A tyrosine sits among leucines and isoleucines on a helical surface of the target, an ERCC4 domain-containing protein from Peptostreptococcaceae. Together they form a hydrophobic patch with charged residues at its rim. The binder set against this patch is a 65-residue minibinder. All structures and changes in binding described here come from computation, and none has been measured.

Target sequence: MLKINAKDYTVMFDTREQDLFIPAVLHKKGIQVKRQKLDTGDYAIEYKDGYIPPVVVERKASCDELISNMLDHRKDANGNNRFIRELQRSKQQGLKVYLLIQDKDYYLKLITGEYRSKVNPKAISGMIISLLAKYPNLHIIAVDKELSPSMVYKILYYELRENLKDMLK

Starting binder sequence: MKGKSRKELEKIVRELAELNKEKNGIPTAPFVEQIIKSHDNLEDVIERLVKYLKKNGVSTDSVKI

Here is the predicted structure of the unmutated complex.
């Protein structure tokens, strides 16, 4: 039986994460957290000071932030913006990316068009679905901000747990 | 929407979403179930869906609210 003690893992948050709500709530709940430069994503998990499962959580503060990232016109020579380059790199590296949208209205906004962009809901939803099809390592989860610390913890802990279980096979 | 159960409100949300699907042509079923799961106040969801549909010229009279 695999047993994972609370002292055996640490949730890492990226040095550039500006909103410290999630780390603060996790710390208050007795979950070990540390600030660490991450190549990809805002949150990751480390086991026994050496193993980091290939999973990250990328935080978006709102539906509008995600849409802005997708529509960013600043592109490299291959026609890819920063958001797309990050997804390409994650796929190439075998990294699972959970895109956590801190917006309880996310799905309703995608239907009703209650966002800043002038791009219609059909086009926005089509782009999101196309990304999910092209990047099978990408997962999108939308929750109320108040639930986001618990969601980050659950994603990282259970991904760690399943990866450790696979090592024992 | 006075006195309606959660289950009745969920049905209304799904029916309004079907009207929106006809307008936008989006496969909406997975989005609708996430909306239902993530909202305690489905009356608010219904009001916002009705407002959007009416703004876009779609009648909601076929849905018993």
């Amino acid at each position: 039986m695999l047993k994972i003690n609370a002292k055996d893992y640490t949730v890492m948050f990226d040095t550039r994460e500006q909103d410290l709500f999630i780390p603060a709530v996790l710390h208050k709940k007795g979950i070990q957290v540390k600030r660490q430069k991450l190549d990809t994503g805002d949150y990751a998990i480390e086991y026994k000071d050496g193993y980091i499962p290939p999973v990250v959580v990328e935080r978006k503060a709102s539906c509008d932030e995600l849409i802005s990232n997708m529509l960013d016109h600043r592109k490299d020579a291959n026609g890819n913006n920063r958001f797309i380059r990050e997804l390409q790199r994650s796929k190439q590296q075998g990294l699972k990316v959970y895109l956590l949208i801190q917006d309880k209205d996310y799905y309703l906004k995608l239907i009703t068009g209650e966002y800043r962009s002038k791009v219609n809901p059909k086009a926005i939803s089509g782009m999101i679905i196309s990304l999910l099809a092209k990047y099978p390592n990408l997962h999108i989860i939308a929750v109320d901000k108040e639930l986001s610390p618990s969601m980050v913890y659950k994603i990282l802990y259970y991904e760690l747990r399943e990866n450790l279980k696979d090592m024992l096979k | 929407m006075k006195g309606k159960s959660r289950k009745e409100l969920e049905k209304i949300v799904r029916e309004l979403a079907e009207l929106n699907k006809e307008k936008n042509g989006i496969p909406t079923a997975p989005f609708v179930e996430q909306i239902i799961k993530s909202h305690d106040n489905l009356e608010d969801v219904i009001e916002r869906l009705v407002k959007y549909l009416k703004k876009n010229g779609v009648s909601t009279d076929s849905v018993k609210i």

The tyrosine is target Y107, and it meets F31, Q34 and I35 on the binder's second helix. From the third helix, binder V45, R48 and L49 gather around target L108, while binder H39 and R48 reach the acidic part of the rim. Each trial mutates the current lead, the best design so far, and is compared with it.

## Trial 1: H39->W

Binder H39, in a loop, forms a hydrogen bond with target D105. Replacing it with tryptophan is predicted to impair binding. The variant cannot be placed reliably on the target, so its contacts are unknown. The bulky indole may be unable to reproduce the hydrogen bond of the smaller imidazole. H39 stays.

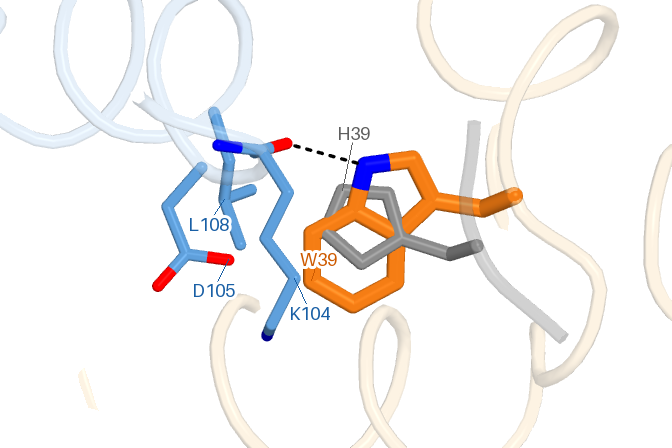
Binder H39->W beside target K104, D105 and L108, with the old side chain gray, the new one orange and target residues blue. These views use one predicted model apiece and draw its polar contacts as dashes; the text counts only contacts that most of the models share.

## Trial 2: P27->F

Binder P27 lies in the loop after the first helix and has no consistent contact with the target. Phenylalanine here is predicted to be neutral. The modelled arrangement of this complex is uncertain, leaving no way to tell whether the ring finds a partner. The mutation is not kept.

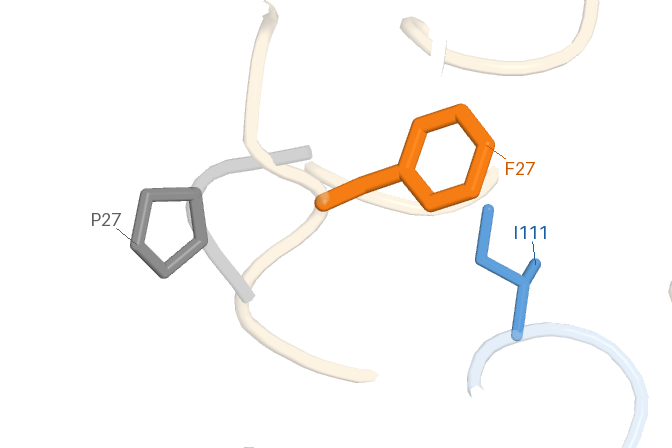
Binder P27->F, shown with target I111.

## Trial 3: V32->L

On the second helix, binder V32 only grazes target I111. The change to leucine is predicted to be tolerated, with no gain. Although longer, leucine makes no lasting contact with the target, which suggests that this position contributes little to the interface. The starting design remains the current lead.

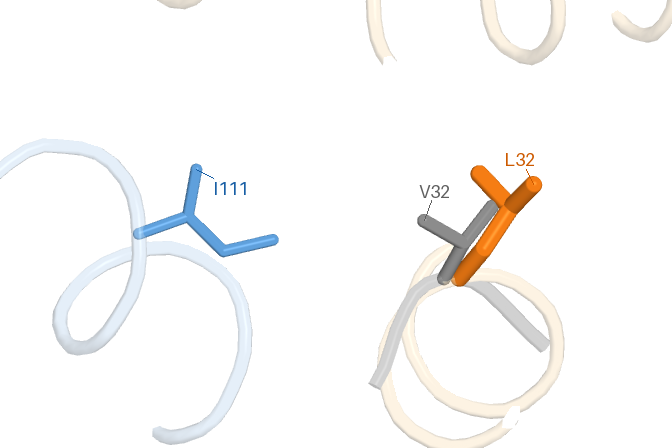
Binder V32->L near target I111.

## Trial 4: I26->D

Binder loop residue I26 rests against target K122. With aspartate in its place, computed binding is about the same. D26 hardly reaches the lysine, but the backbone of binder G25 gains a hydrogen bond to it. That bond may offset the lost packing. Isoleucine is retained.

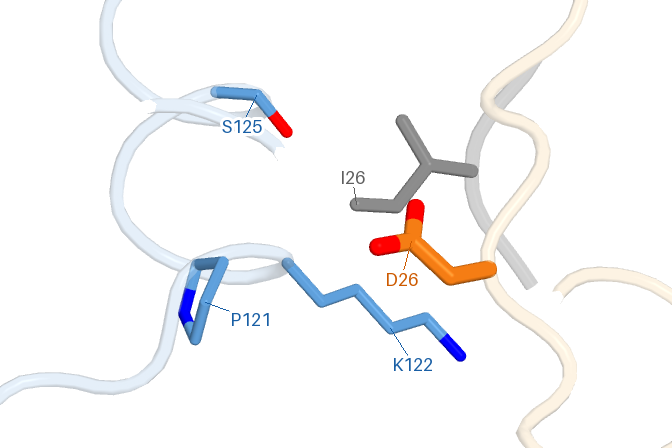
Binder I26->D with target P121, K122 and S125.

## Trial 5: N24->L

Binder N24, on the first helix, lightly brushes target I111 and K122. When it becomes leucine, predicted affinity increases greatly. L24 itself only skims K122, and the new contacts arise nearby: binder N20 hydrogen-bonds to the backbone of target I111, binder I26 meets I111, and binder P27 meets target S125. Leucine probably acts indirectly, settling the helix end and adjoining loop against the target. This variant becomes the current lead.

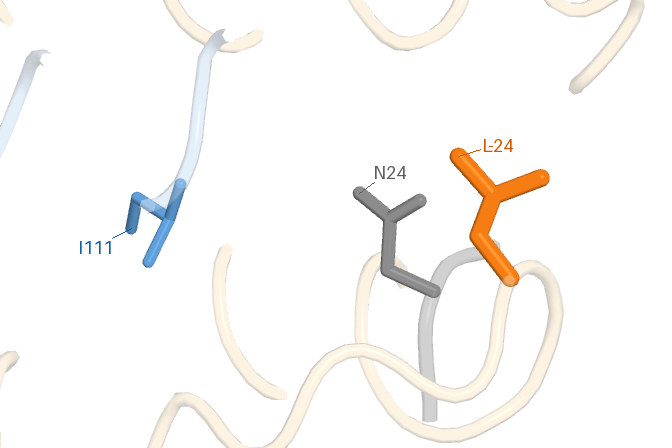
Binder N24->L, shown with target I111.

## Trial 6: F31->Y

Binder F31 projects from the second helix among target Y107, L110, I111, S125 and I129. Mutation to tyrosine is predicted to be deleterious. Y31 adds a hydrogen bond to S125 but loses I129, and binder N20 loses its bond to the target backbone. Burying a hydroxyl in these largely nonpolar surroundings may cost more than the new bond repays. F31 stays.

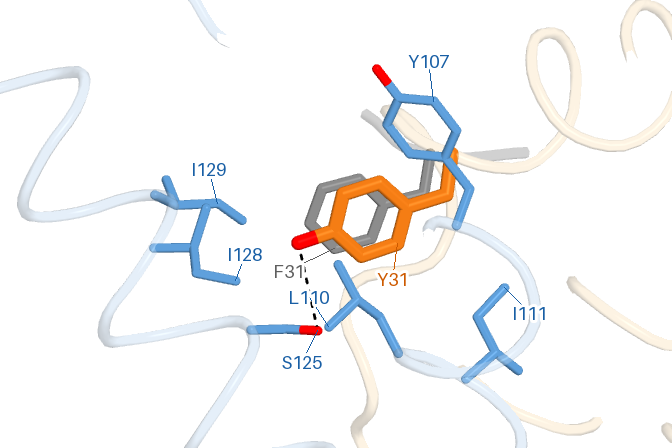
Binder F31->Y among target Y107, L110, I111, S125, I128 and I129.

## Trial 7: P30->A and F31->W

On the second helix, binder P30 touches target I129, while F31 occupies the hydrophobic patch. Changing them to alanine and tryptophan, respectively, leaves predicted affinity essentially unchanged. W31 keeps the partners that phenylalanine had, whereas A30 loses touch with the target. The patch seems to accept a larger ring, though a gain from one mutation could hide a loss from the other. Neither is carried forward.

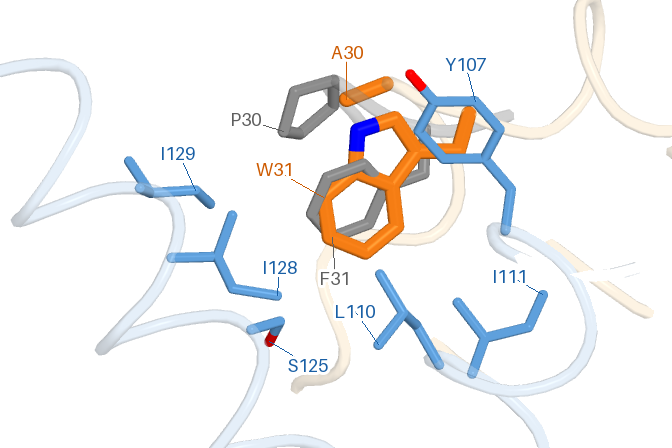
Binder P30->A and F31->W with target Y107, L110, I111, S125, I128 and I129.

## Trial 8: I35->L

In the current lead, binder I35 on the second helix lies against target Y107, L108 and I111. With leucine there, computed binding goes down sharply. No dependable model of the complex emerges to explain the loss. Because the side chains are isomers, the likely issue is shape: moving the branch point may spoil a close fit. I35 is retained.

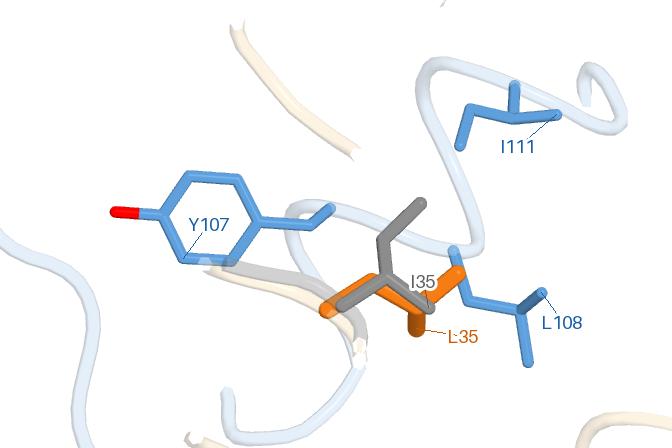
Binder I35->L beside target Y107, L108 and I111.

## Trial 9: R48->L

Binder R48, on the third helix, forms salt bridges with target D105 and E114 and leans on L108. Substituting leucine is predicted to be severely damaging. The variant's position on the target is unresolved. Leucine cannot form salt bridges, however, so the loss of charge pairing is a plausible cause. The arginine stays.

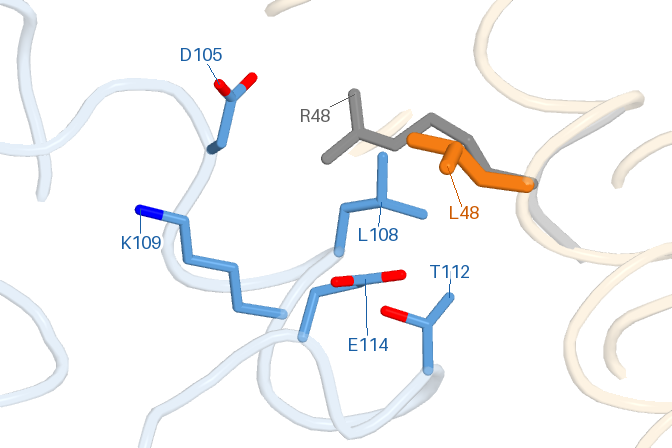
Binder R48->L with target D105, L108, K109, T112 and E114.

## Trial 10: I35->V

Binder I35, which spans target Y107, L108 and I111, is now shortened to valine. Predicted affinity decreases. V35 still meets Y107 and L108 but falls short of I111, and binder N20, I26 and L49 also lose their contacts with that target residue. Valine preserves isoleucine's branching near the backbone, perhaps explaining why it fares less badly than leucine, but length appears to matter too. The current lead is unchanged.

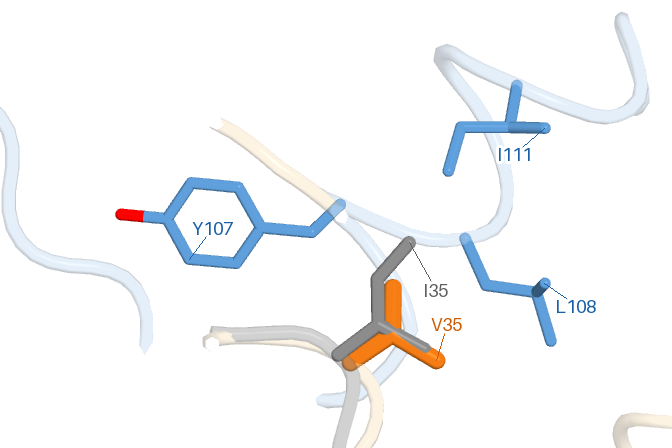
Binder I35->V beside target Y107, L108 and I111.

## Trial 11: I26->R and R48->Y

Binder I26, now touching target I111, P121 and K122, becomes arginine, while binder R48, paired with target D105 and E114, becomes tyrosine. The combination is predicted to impair binding greatly.

R26 keeps I111 and P121 but loses K122. Y48 contacts target L108 and hydrogen-bonds to T112 and E114, yet the salt bridges are gone. Binder H39 also loses its bond to D105, and binder P27 shifts from target I129 toward I111, P121 and K122. Lost charge pairing would agree with trial 9, but R26 may share responsibility. Both mutations are dropped.

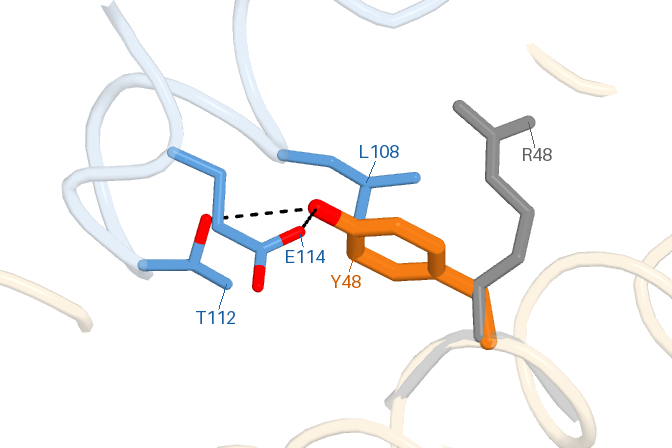
Binder R48->Y with target L108, T112 and E114, the old binder superimposed on the new pose.

## Trial 12: Q34->V

Binder Q34, on the second helix, lies against target Y107. Valine in its place is predicted to be strongly deleterious. V34 still touches the tyrosine, and the only contact lost is between binder H39 and target L108, which hardly explains so large an effect. Valine's poor helix propensity or shorter reach across the ring may contribute. Q34 stays.

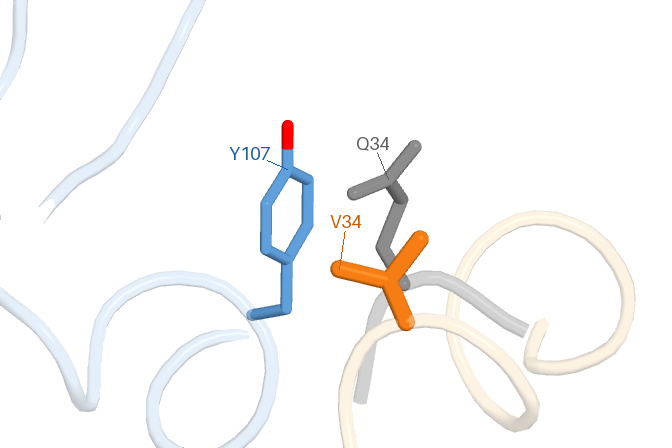
Binder Q34->V next to target Y107.

## Trial 13: Y52->A

Binder Y52, on the third helix, contacts target T112 and P121. When it is trimmed to alanine, computed binding goes up. A52 keeps only T112. Binder N20 trades its hydrogen bond for packing against target I111, while binder I35 loses I111 and binder H39 loses target L108. These contacts do not explain the gain, though the ring may have crowded the interface. The variant, carrying L24 and A52, becomes the current lead.

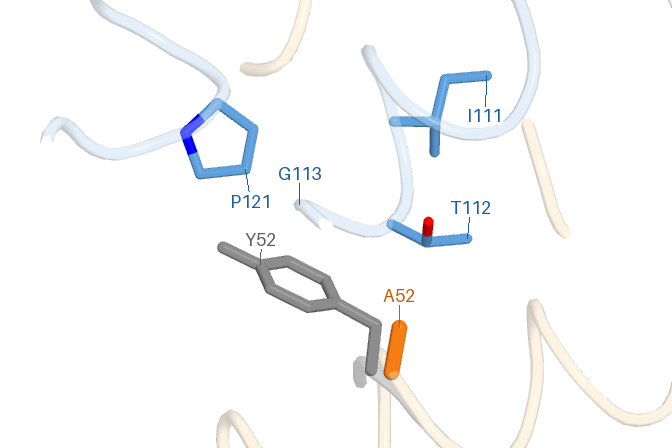
Binder Y52->A with target I111, T112, G113 and P121.

## Trial 14: I26->Y

Binder I26 still sits against target I111, P121 and K122. A tyrosine here is predicted to be damaging. Y26 keeps P121 and K122 and hydrogen-bonds to the backbone of I111, but binder N20 loses I111, and binder P27 loses target S125 and I129. The large ring may displace the loop in a way that the small aspartate, tolerated in an earlier design, does not. Isoleucine is kept.

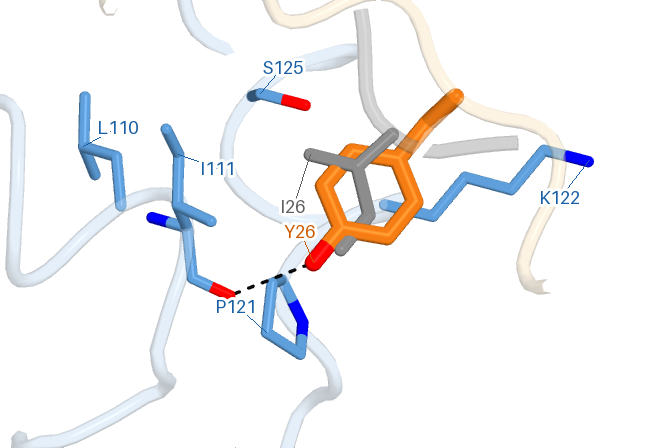
Binder I26->Y among target L110, I111, P121, K122 and S125.

## Trial 15: K21->E and V45->I

Binder K21, on the first helix, has no regular partner on the target, while binder V45, on the third, touches target L108. With glutamate and isoleucine in their respective places, predicted affinity decreases steeply. E21 remains out of contact and I45 still meets L108, but binder N20 and F31 both lose target I111. Extra bulk at position 45 could shift the binder, or the charge reversal could disturb it, and the trial cannot separate these effects. Neither mutation is kept.

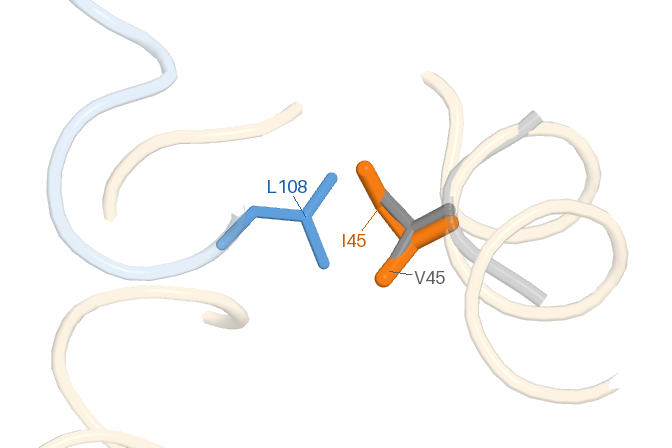
Binder V45->I next to target L108.

## Trial 16: N20->A and A29->G

Binder N20, on the first helix, rests on target I111, and binder A29, on the second, makes no persistent contact. Changing them to alanine and glycine, respectively, is predicted to be beneficial. A20 only brushes I111 and G29 stays clear of the target, so the contacts offer no explanation. Smaller residues might let the intervening loop settle more comfortably, but neither mutation can be credited alone. Both are carried forward.

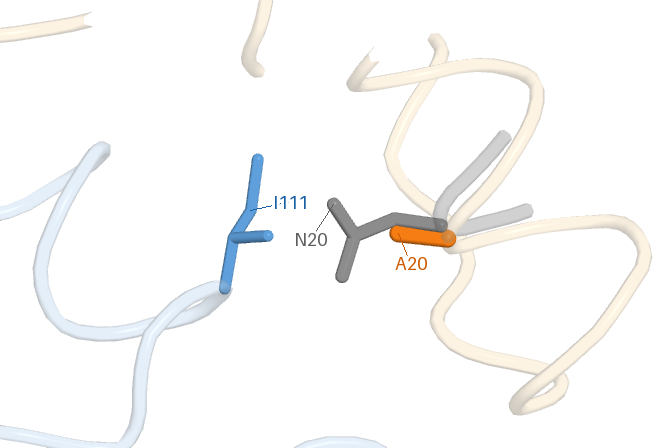
Binder N20->A near target I111.

## The final design and the target's preferences

The best design overall is that of trial 16, which carries N20->A, N24->L, A29->G and Y52->A. Its computed binding is far better than that of the starting design, and its interface is modelled with confidence.

Final binder sequence: MKGKSRKELEKIVRELAELAKEKLGIPTGPFVEQIIKSHDNLEDVIERLVKALKKNGVSTDSVKI

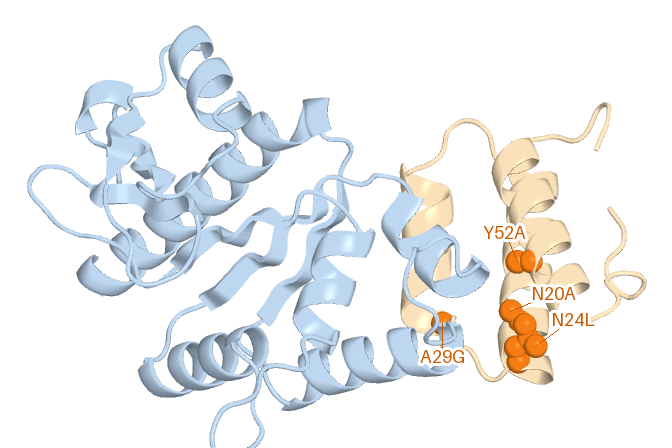
The whole final complex, with the target pale blue, the binder pale orange and side chains that differ from the start as orange spheres.

The predictions favor a closely fitted hydrophobic centre. Binder position 31 suits a largely nonpolar aromatic ring against target Y107, L110, I111 and I129: phenylalanine serves, tryptophan is tolerated alongside A30, and tyrosine is disfavored. Position 35 prefers isoleucine to leucine or valine, and position 34 prefers glutamine to valine. At the acidic rim, the predictions favor binder R48 paired with target D105 and E114, and binder H39 hydrogen-bonded to D105.

Around this centre, they favor leucine at binder position 24, alanine at 52, and A20 together with G29, with I26 and P27 holding the loop against the target. Changes to avoid include tyrosine at 26, E21 combined with I45, and removal of the charge at 48. Across these variants, a new hydrogen bond is not predicted to improve binding when it comes at the expense of existing packing or salt bridges.